The target was an endo-1,4-beta-xylanase from Actinomycetes, possibly just one domain of it: AVATGKLSDSQYVGILNREFNSVVAENEMKWDATEPQQGRFSYTGGDRLVSHARATGMSVRGHALLWHAQQPGWAQSLSGSALRNAAINHVTQVATHFRGQIHSWDVVNEAFADGGSGGRRDSNLQRTGNDWIEAAFRAARAADPGAKLC

The starting binder was an antibody Fv, numbered sequentially along each chain: VH: QVQLVQSGAEVKKPGASVKVSCKASGYTFTDYFISWVRQAPGQGIEWMGWILPEYGFTNYAQKVQGRVTMTTDRSTSTAYMDLRSLRSDDTAVYYCARPPDPEDKDEGDLDGLAVWGQGTTVTVSS VL: DVVMTQSPLSLPVTLGQPASISCRSSQSIVDIRGVIYLNWFQQRPGQSPRRLIYKVSNRASGVPDRFSGSGSGTDFTLKISRVEAEDVGFYYCMQFLRVPYTFGGGTKVEIK

The two are predicted to dock like this:
């Protein structure tokens, strides 16, 4: 992972550029960072990382479009179809913004419970129904045909 | 055959609204973006935005942000573009367009504007 | 926004002769896998635009083989090898990598 604030440190960047061929933002591409208010998007940190990767020939891993733990507060207050639609809109808008610049997207994170059963995590996203993961992947595929989806 | 059939011509006064329809047939309506573009008389083509019909999510060009609403009716496979607070420079032919055939993997991009409606002339005059 | 610049704006051509239309983007429209998001459209007088060429060089279904496209990076070309009377009209390039999608200003092809 790369903290985008460290991209101004020339020693850190020198080691990164020589030793690695891919980068992932520590926090700047997560849901709460990219959509701090419903329908309002912020890409400053992600754009800086992508610009750096383009300048140095590195690939970018986008992490993560949907994640129960990093939901913005406004999303945590939604339920049902309002939440599902907001989540899929988030996937669509963010993947479209970065279209053509992301090698792989982590579309959803931590969707399954930590226990031994491997069942679905009880989250506000899961309580919208069983199709939210598939819908998110379909939206990401439509928004960025060239990205690998994980 | 994939088809996009638009509503008929409209004449409006400044300050009014217009709602143009685009009825889709021959494919699964909810799977693909519908884009709206316009072309003022003697002018080039300007993209206005898109809608993803399954979820109703939109992305609007900044120039029309705040005045445009795009919606769909899934039961009739129809997309709508509603433009409010009309001005004389909104006079144009308005087109809906959809991406290429999904079975053609080489074309695979849903936003490529492969199929166009016939156009709807909107005239805004006092 | 990605600005698409076409030249020439007007292209009078003799029947049977070649025509060439240039399109330049203000920034790269190539994704990291090398896919180039540029289409060409033809608009005959009084008609809707129709797609001629997709992704730089691929002819859409039903488009005669006298139309071809080429280019890379930011510079793209549409060629008509032998202009026919039915080729009169406007031609537009469009990029669709970055939102908003943007069109070139158009090139009017006419018979001189």
């Amino acid at each position: 992972a790369v903290a985008t604030g460290k991209l101004s440190d020339s020693q850190y960047v020198g080691i990164l550029n020589r030793e690695f061929n891919s980068v992932v933002a520590e926090n700047e591409m997560k849901w709460d960072a990219t959509e701090p208010q419903q329908g309002r998007f912020s890409y400053t940190g992600g754009d800086r990382l992508v610009s750096h990767a383009r300048a140095t020939g590195m690939s970018v891993r986008g992490h993560a479009l949907l994640w129960h733990a990093q939901q913005p507060g406004w999303a945590q207050s939604l339920s049902g179809s309002a939440l599902r639609n907001a989540a899929i809109n988030h996937v669509t808008q963010v993947a479209t913004h970065f279209r053509g610049q992301i090698h792989s997207w982590d579309v959803v994170n931590e969707a399954f419970a930590d226990g031994g059963s491997g069942g679905r995590r009880d989250s506000n996203l899961q309580r919208t129904g069983n199709d939210w993961i598939e819908a998110a992947f379909r939206a990401a595929r439509a928004a960025d045909p060239g990205a690998k989806l994980c | 055959q994939v088809q996009l059939v638009q509503s008929g011509a409209e004449v409006k006064k400044p300050g009014a609204s217009v709602k143009v329809s685009c009825k889709a047939s021959g494919y699964t309506f909810t799977d693909y973006f519908i884009s709206w573009v316009r072309q003022a008389p003697g002018q080039g083509i300007e993209w206005m935005g898109w809608i993803l019909p399954e979820y109703g999510f939109t992305n609007y060009a900044q120039k029309v942000q705040g005045r445009v609403t795009m919606t769909t009716d899934r039961s009739t496979s129809t997309a709508y573009m509603d433009l409010r607070s009309l001005r004389s420079d909104d006079t144009a032919v308005y087109y809906c367009a959809r991406p290429p055939d999904p079975e053609d993997k080489d074309e695979g991009d849903l936003d490529g504007l492969a199929v166009w409606g016939q156009g709807t002339t909107v005239t805004v005059s006092s | 926004d990605v600005v698409m610049t076409q030249s020439p704006l007007s292209l009078p051509v003799t029947l049977g002769q070649p025509a060439s239309i240039s399109c330049r983007s203000s920034q790269s429209i190539v994704d990291i896998r090398g896919v180039i998001y540029l289409n060409w459209f033809q608009q005959r007088p009084g008609q809707s635009p129709r797609r001629l060429i997709y992704k730089v060089s691929n002819r859409a279904s039903g488009v005669p083989d006298r139309f071809s496209g080429s280019g890379s990076g930011t510079d793209f070309t549409l060629k008509i090898s032998r202009v026919e009377a039915e080729d009169v009209g406007f031609y537009y390039c469009m990029q669709f990598l970055r939102v908003p999608y943007t069109f070139g200003g158009g090139t009017k092809v006419e018979i001189k």

The site comprised two helices and the loops following them. VH reached the helices around target I88, Q93, R138 and A142, VL lay along the target's R99–H103 loop, and both chains met target R99. All structures and outcomes here were computed, with designs judged at the predicted interface, and none was measured.

The first step, VH Y55R in CDR-H2, was strongly disfavored by the calculation. The tyrosine had rested against target I88 and A135, whereas the arginine variant could not be placed reliably. A positive charge probably suited that nonpolar patch poorly, especially with target arginines nearby.

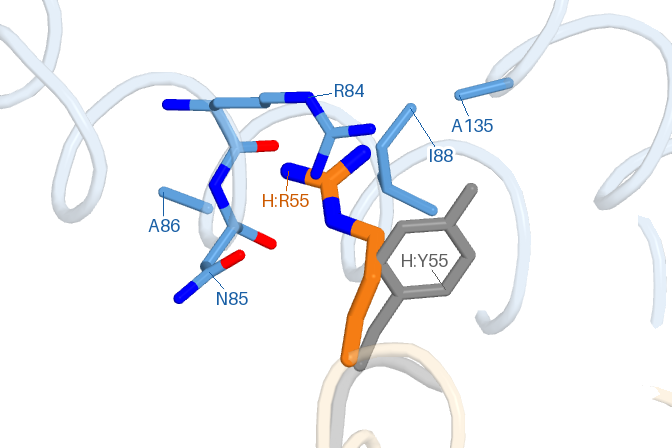
VH Y55R overlaid on the earlier pose near target R84, I88 and A135, with the old side chain gray, the new one orange and the target blue. Here and below, any dashes link polar atoms that lie close in one sampled model; the description keeps to bonds found in a majority of the models.

The calculation also strongly disfavored VL I32Y/L97E. I32 in CDR-L1 had lain along target G100–H103, hydrogen-bonding backbone to backbone with G100, and L97 in CDR-L3 had leaned on target R99. No dependable pose emerged. Crowding by the ring or loss of leucine's nonpolar surface could have been responsible.

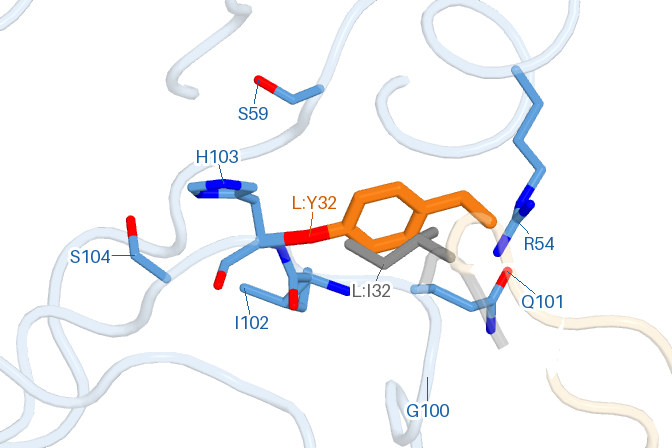
VL I32Y beside target G100, Q101, I102 and H103.

VL F96L was heavily disfavored and left the pose uncertain. F96 had hydrogen-bonded to target R99 through its backbone, which leucine could also do, so the contacts did not explain the result. The ring may have supported the shape of CDR-L3.

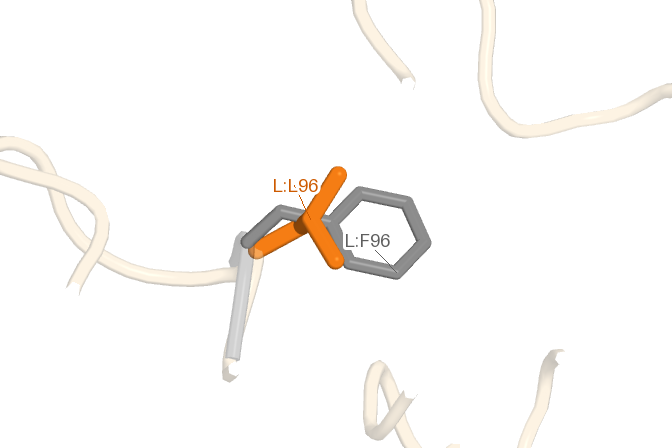
VL F96L overlaid on the earlier pose, with no target residue close enough to draw.

VH F33K/N59Y was strongly favored and became the running best. In CDR-H1, K33 kept the phenylalanine's contact with target A142 and added a hydrogen bond to its backbone, though it sat near the like charge of R99. In CDR-H2, Y59 traded a hydrogen bond to target Q93 for broader contact with T92, Q93 and T96. VH W50 also reached A142, VH L110 reached P145, and the VL L97 backbone bonded to R99. Neither swap could be credited alone.

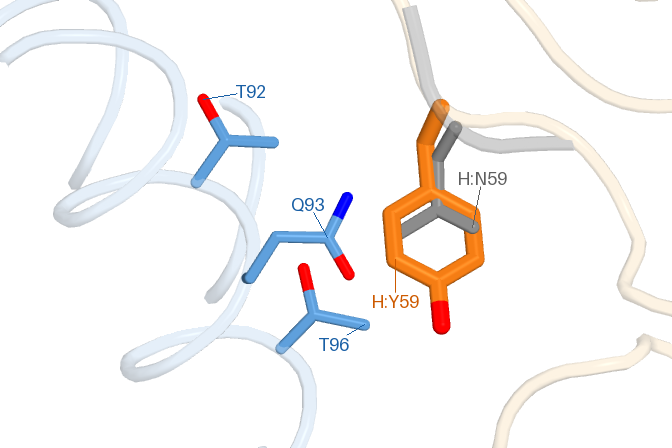
VH N59Y by target T92, Q93 and T96, with the old binder overlaid on the new pose.

Next came VH W50L/VL R33D, which the calculation disfavored by a wide margin. W50 had spanned target T92 and A142, and R33 had touched G146. The variant had no trustworthy pose. Leucine may have been too small to bridge the helices, but the charge reversal could also have mattered.

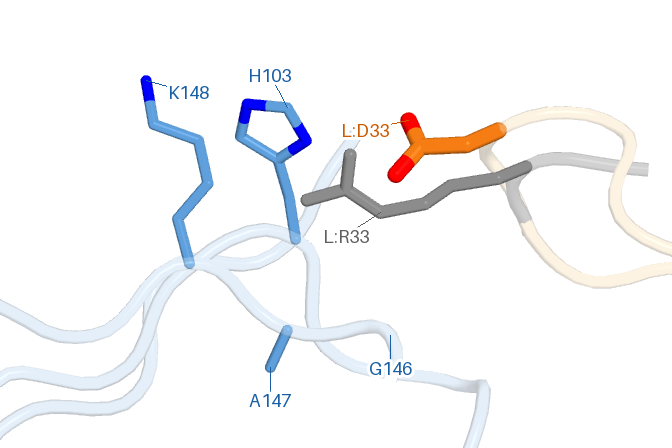
VL R33D near target H103, G146 and K148.

VH D31S/VL Y101V was neither favored nor disfavored, and the running best stood. VH position 31 had no persistent target contact either way, and valine grazed target R99 much as tyrosine had. The VL V30 backbone gained a hydrogen bond to target R54, while the VH W50 contact with A142 and the VL I32 contact with I102 lapsed.

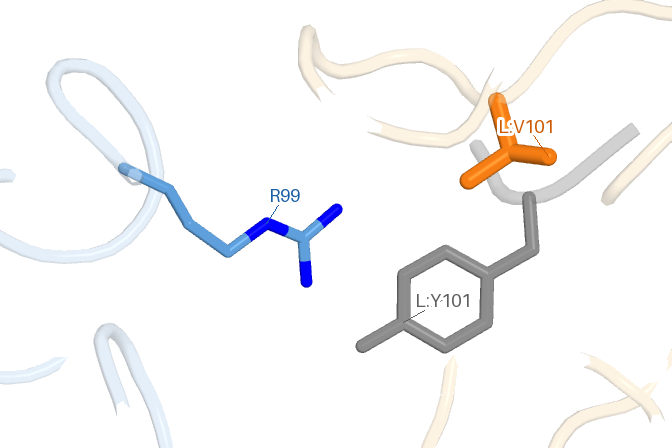
VL Y101V next to target R99.

VL Y101Q likewise made little difference and was not kept. Glutamine gave up the faint contact with target R99, and VL R33 left G146. The ring at this CDR-L3 position appeared dispensable.

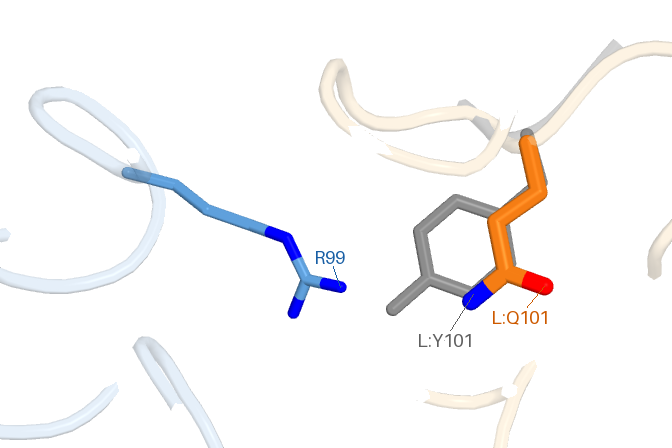
VL Y101Q next to target R99.

VL L97W was sharply disfavored. Tryptophan lay against target G100 and Q101, but the leucine's backbone hydrogen bond to R99 was gone. Although VL V30 and Y37 picked up contacts, VH W50 lost target A142 and VH F57 lost A135. The bulky indole probably disturbed the fit across both chains.

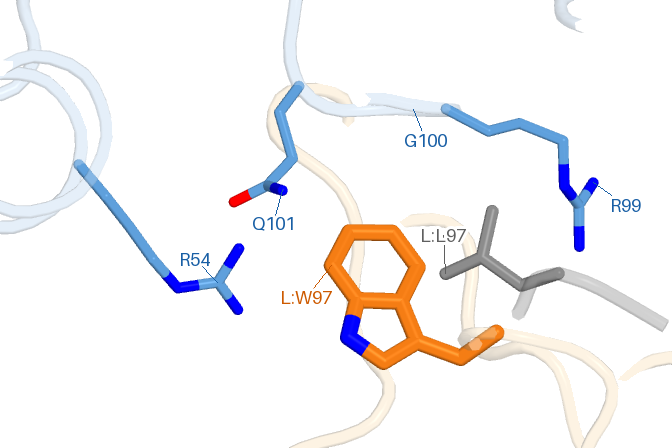
VL L97W among target R54, R99, G100 and Q101.

The calculation favored VH F57I, which joined the running best. Isoleucine kept the ring's contacts with target I88, R138 and A139, giving up A135. Meanwhile VH L52 gained R138, and VH Y55 gained D131 and E134. A smaller hydrophobic side chain seemed to let CDR-H2 settle more closely against the helix.

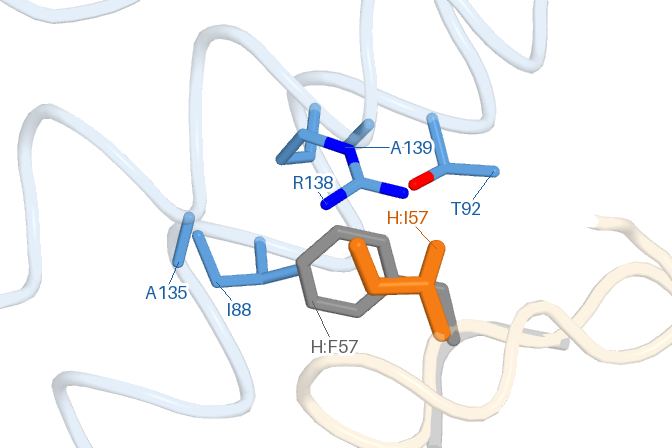
VH F57I against target I88, A135, R138 and A139.

VH T58Y was favored too and was carried forward. Both threonine and tyrosine only brushed target T92, and VH E54 lost some close contact with R138 while keeping its salt bridge. The contacts offered no explanation for the gain.

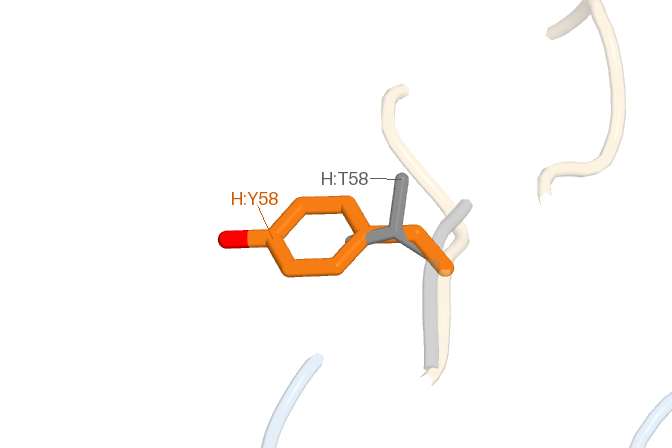
VH T58Y, with no target residue close enough to draw.

VH D111Y/VL R33S was disfavored. The CDR-H3 aspartate had formed a salt bridge with target R99, and VL R33 had rested on G146; neither replacement held a lasting contact. Losing the charge pair was a plausible cause, though the swaps were not separated.

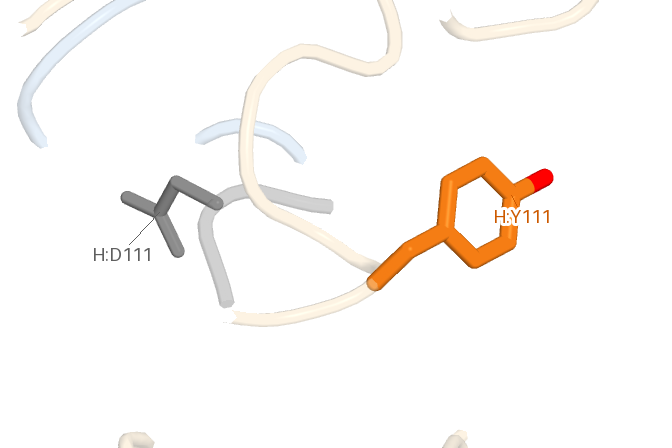
VH D111Y with the old binder overlaid on the new pose and no target residue close enough to draw.

Restoring two starting residues with VH I57F/Y59N was strongly disfavored. F57 regained target A135, and N59 recovered its hydrogen bond to Q93 but left T92 and T96. VH T30 and L52 lost their contacts with R138, and VH Y55 lost D131. VH K33 and Y58 were still present, so they were not enough to sustain the gains.

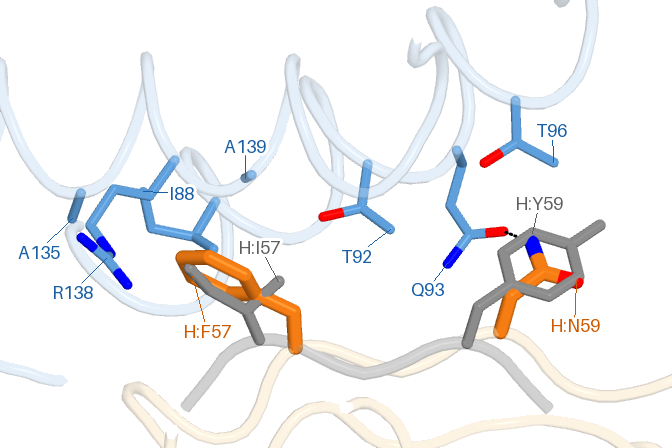
VH I57F/Y59N facing target I88, T92, Q93, T96, A135, R138 and A139.

The calculation disfavored VH Y59A/VL Y37V. Alanine no longer reached target T92, Q93 or T96, and valine dropped the CDR-L1 tyrosine's marginal contacts with R99, P145 and G146. VL I32 also slipped from I102 and H103. Either truncation might have loosened the fit.

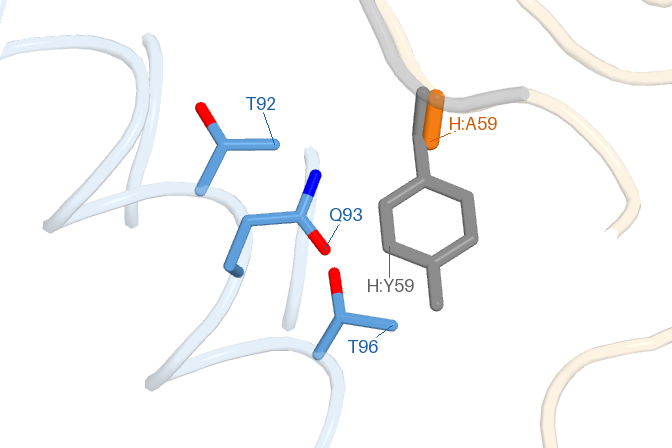
VH Y59A opposite target T92, Q93 and T96.

VH Y59V/VL S28M came out about level with the running best and was not adopted. Valine only skimmed target T92 and T96, VH W50 lost T92, and VL position 28 stayed clear of the target. A ring at VH 59 therefore seemed unnecessary, and modest nonpolar bulk may have sufficed.

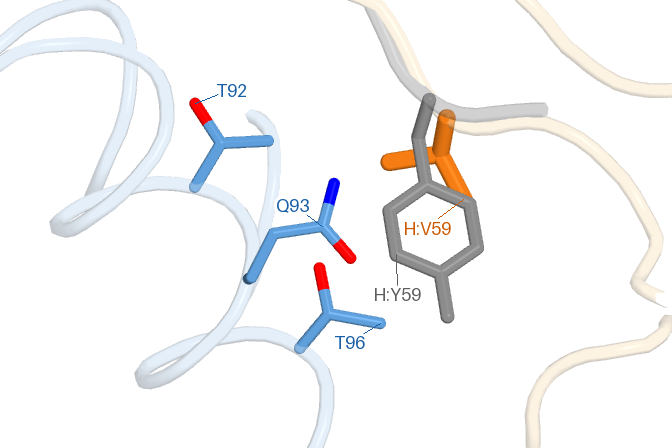
VH Y59V opposite target T92, Q93 and T96.

VL Y37D left the calculation essentially unmoved and was set aside. Aspartate replaced the tyrosine's glancing contacts with a salt bridge to target R99, VL R33 bonded to the H103 and G146 backbones, and VL I32 reached R54. However, R99 lost its hydrogen bond to VL L97 and its contact with VL Y101, so gains and losses may have cancelled.

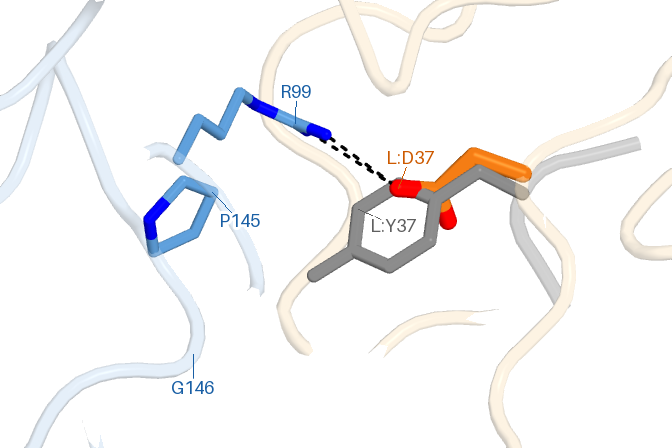
VL Y37D near target R99, P145 and G146.

VH Y55K/VL R98S was heavily disfavored. Y55 had covered target D131, E134, A135 and R138 and hydrogen-bonded to E134, whereas lysine merely grazed R84. Serine lost the arginine's hydrogen bonds to the target backbone at H97 and R99. The pose shifted, and VL I32, R33 and L97 shed contacts. The result echoed VH Y55R, although the VL swap could have contributed.

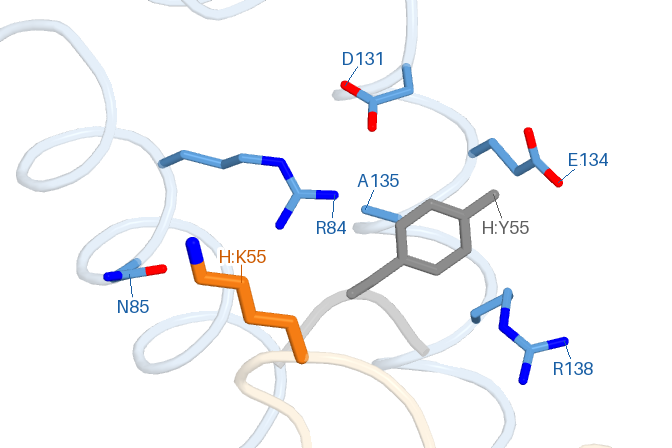
VH Y55K near target R84, D131, E134, A135 and R138.

VH E54D was neutral in the calculation and was not retained. The shorter acid lost the salt bridge to target R138, suggesting that this charge pair contributed little.

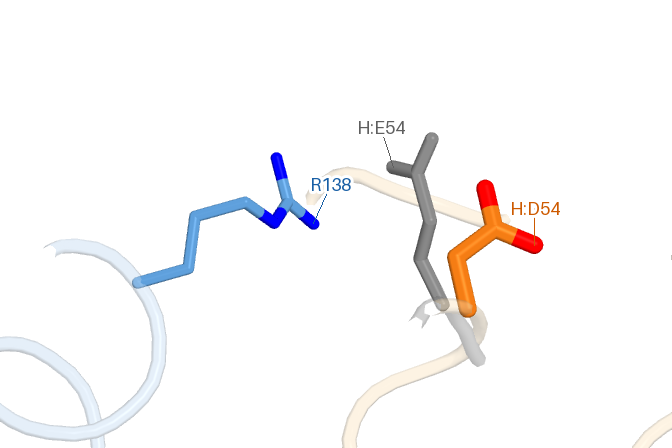
VH E54D beside target R138.

The best design overall carried VH F33K/F57I/T58Y/N59Y with VL unchanged. It was strongly favored over the start and had a confidently predicted interface: VH: QVQLVQSGAEVKKPGASVKVSCKASGYTFTDYKISWVRQAPGQGIEWMGWILPEYGIYYYAQKVQGRVTMTTDRSTSTAYMDLRSLRSDDTAVYYCARPPDPEDKDEGDLDGLAVWGQGTTVTVSS VL: DVVMTQSPLSLPVTLGQPASISCRSSQSIVDIRGVIYLNWFQQRPGQSPRRLIYKVSNRASGVPDRFSGSGSGTDFTLKISRVEAEDVGFYYCMQFLRVPYTFGGGTKVEIK

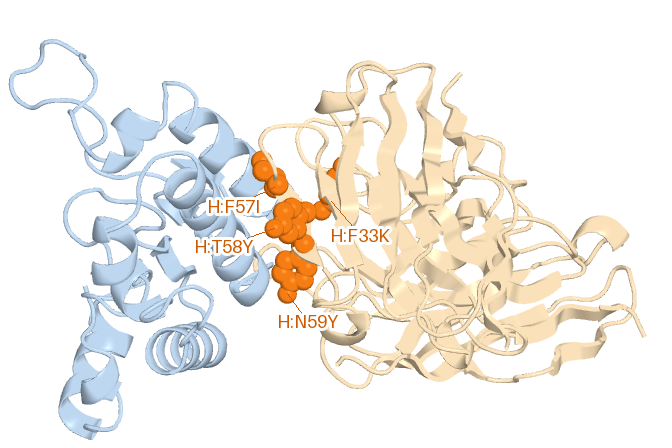
The final complex, with the target pale blue, the binder pale orange and side chains that differ from the start as orange spheres.

Taken together, the predictions favored a binder that covered the target's helices with well-fitted, largely nonpolar side chains from CDR-H2. That meant tyrosine at VH 55 over target D131, E134, A135 and R138, isoleucine rather than phenylalanine at VH 57 by I88 and A139, and tyrosine or perhaps valine at VH 59 by T92 and T96. Tyrosine at VH 58 was preferred for unclear reasons. VH K33 and W50 met target A142 in the best design, though neither was tested alone.

Along the target's R99–H103 loop, the predictions favored keeping VL F96 and L97, whose backbones bonded to R99. On evidence from paired swaps, they also favored VL I32, R33 and R98, and an acid at VH 111. VL 37, VL 101 and VH 54 tolerated the changes tried singly, and an extra salt bridge brought no net predicted benefit. The changes to avoid were a positive charge at VH 55, a bulky ring at VL 97 and trimming the ring at VL 96.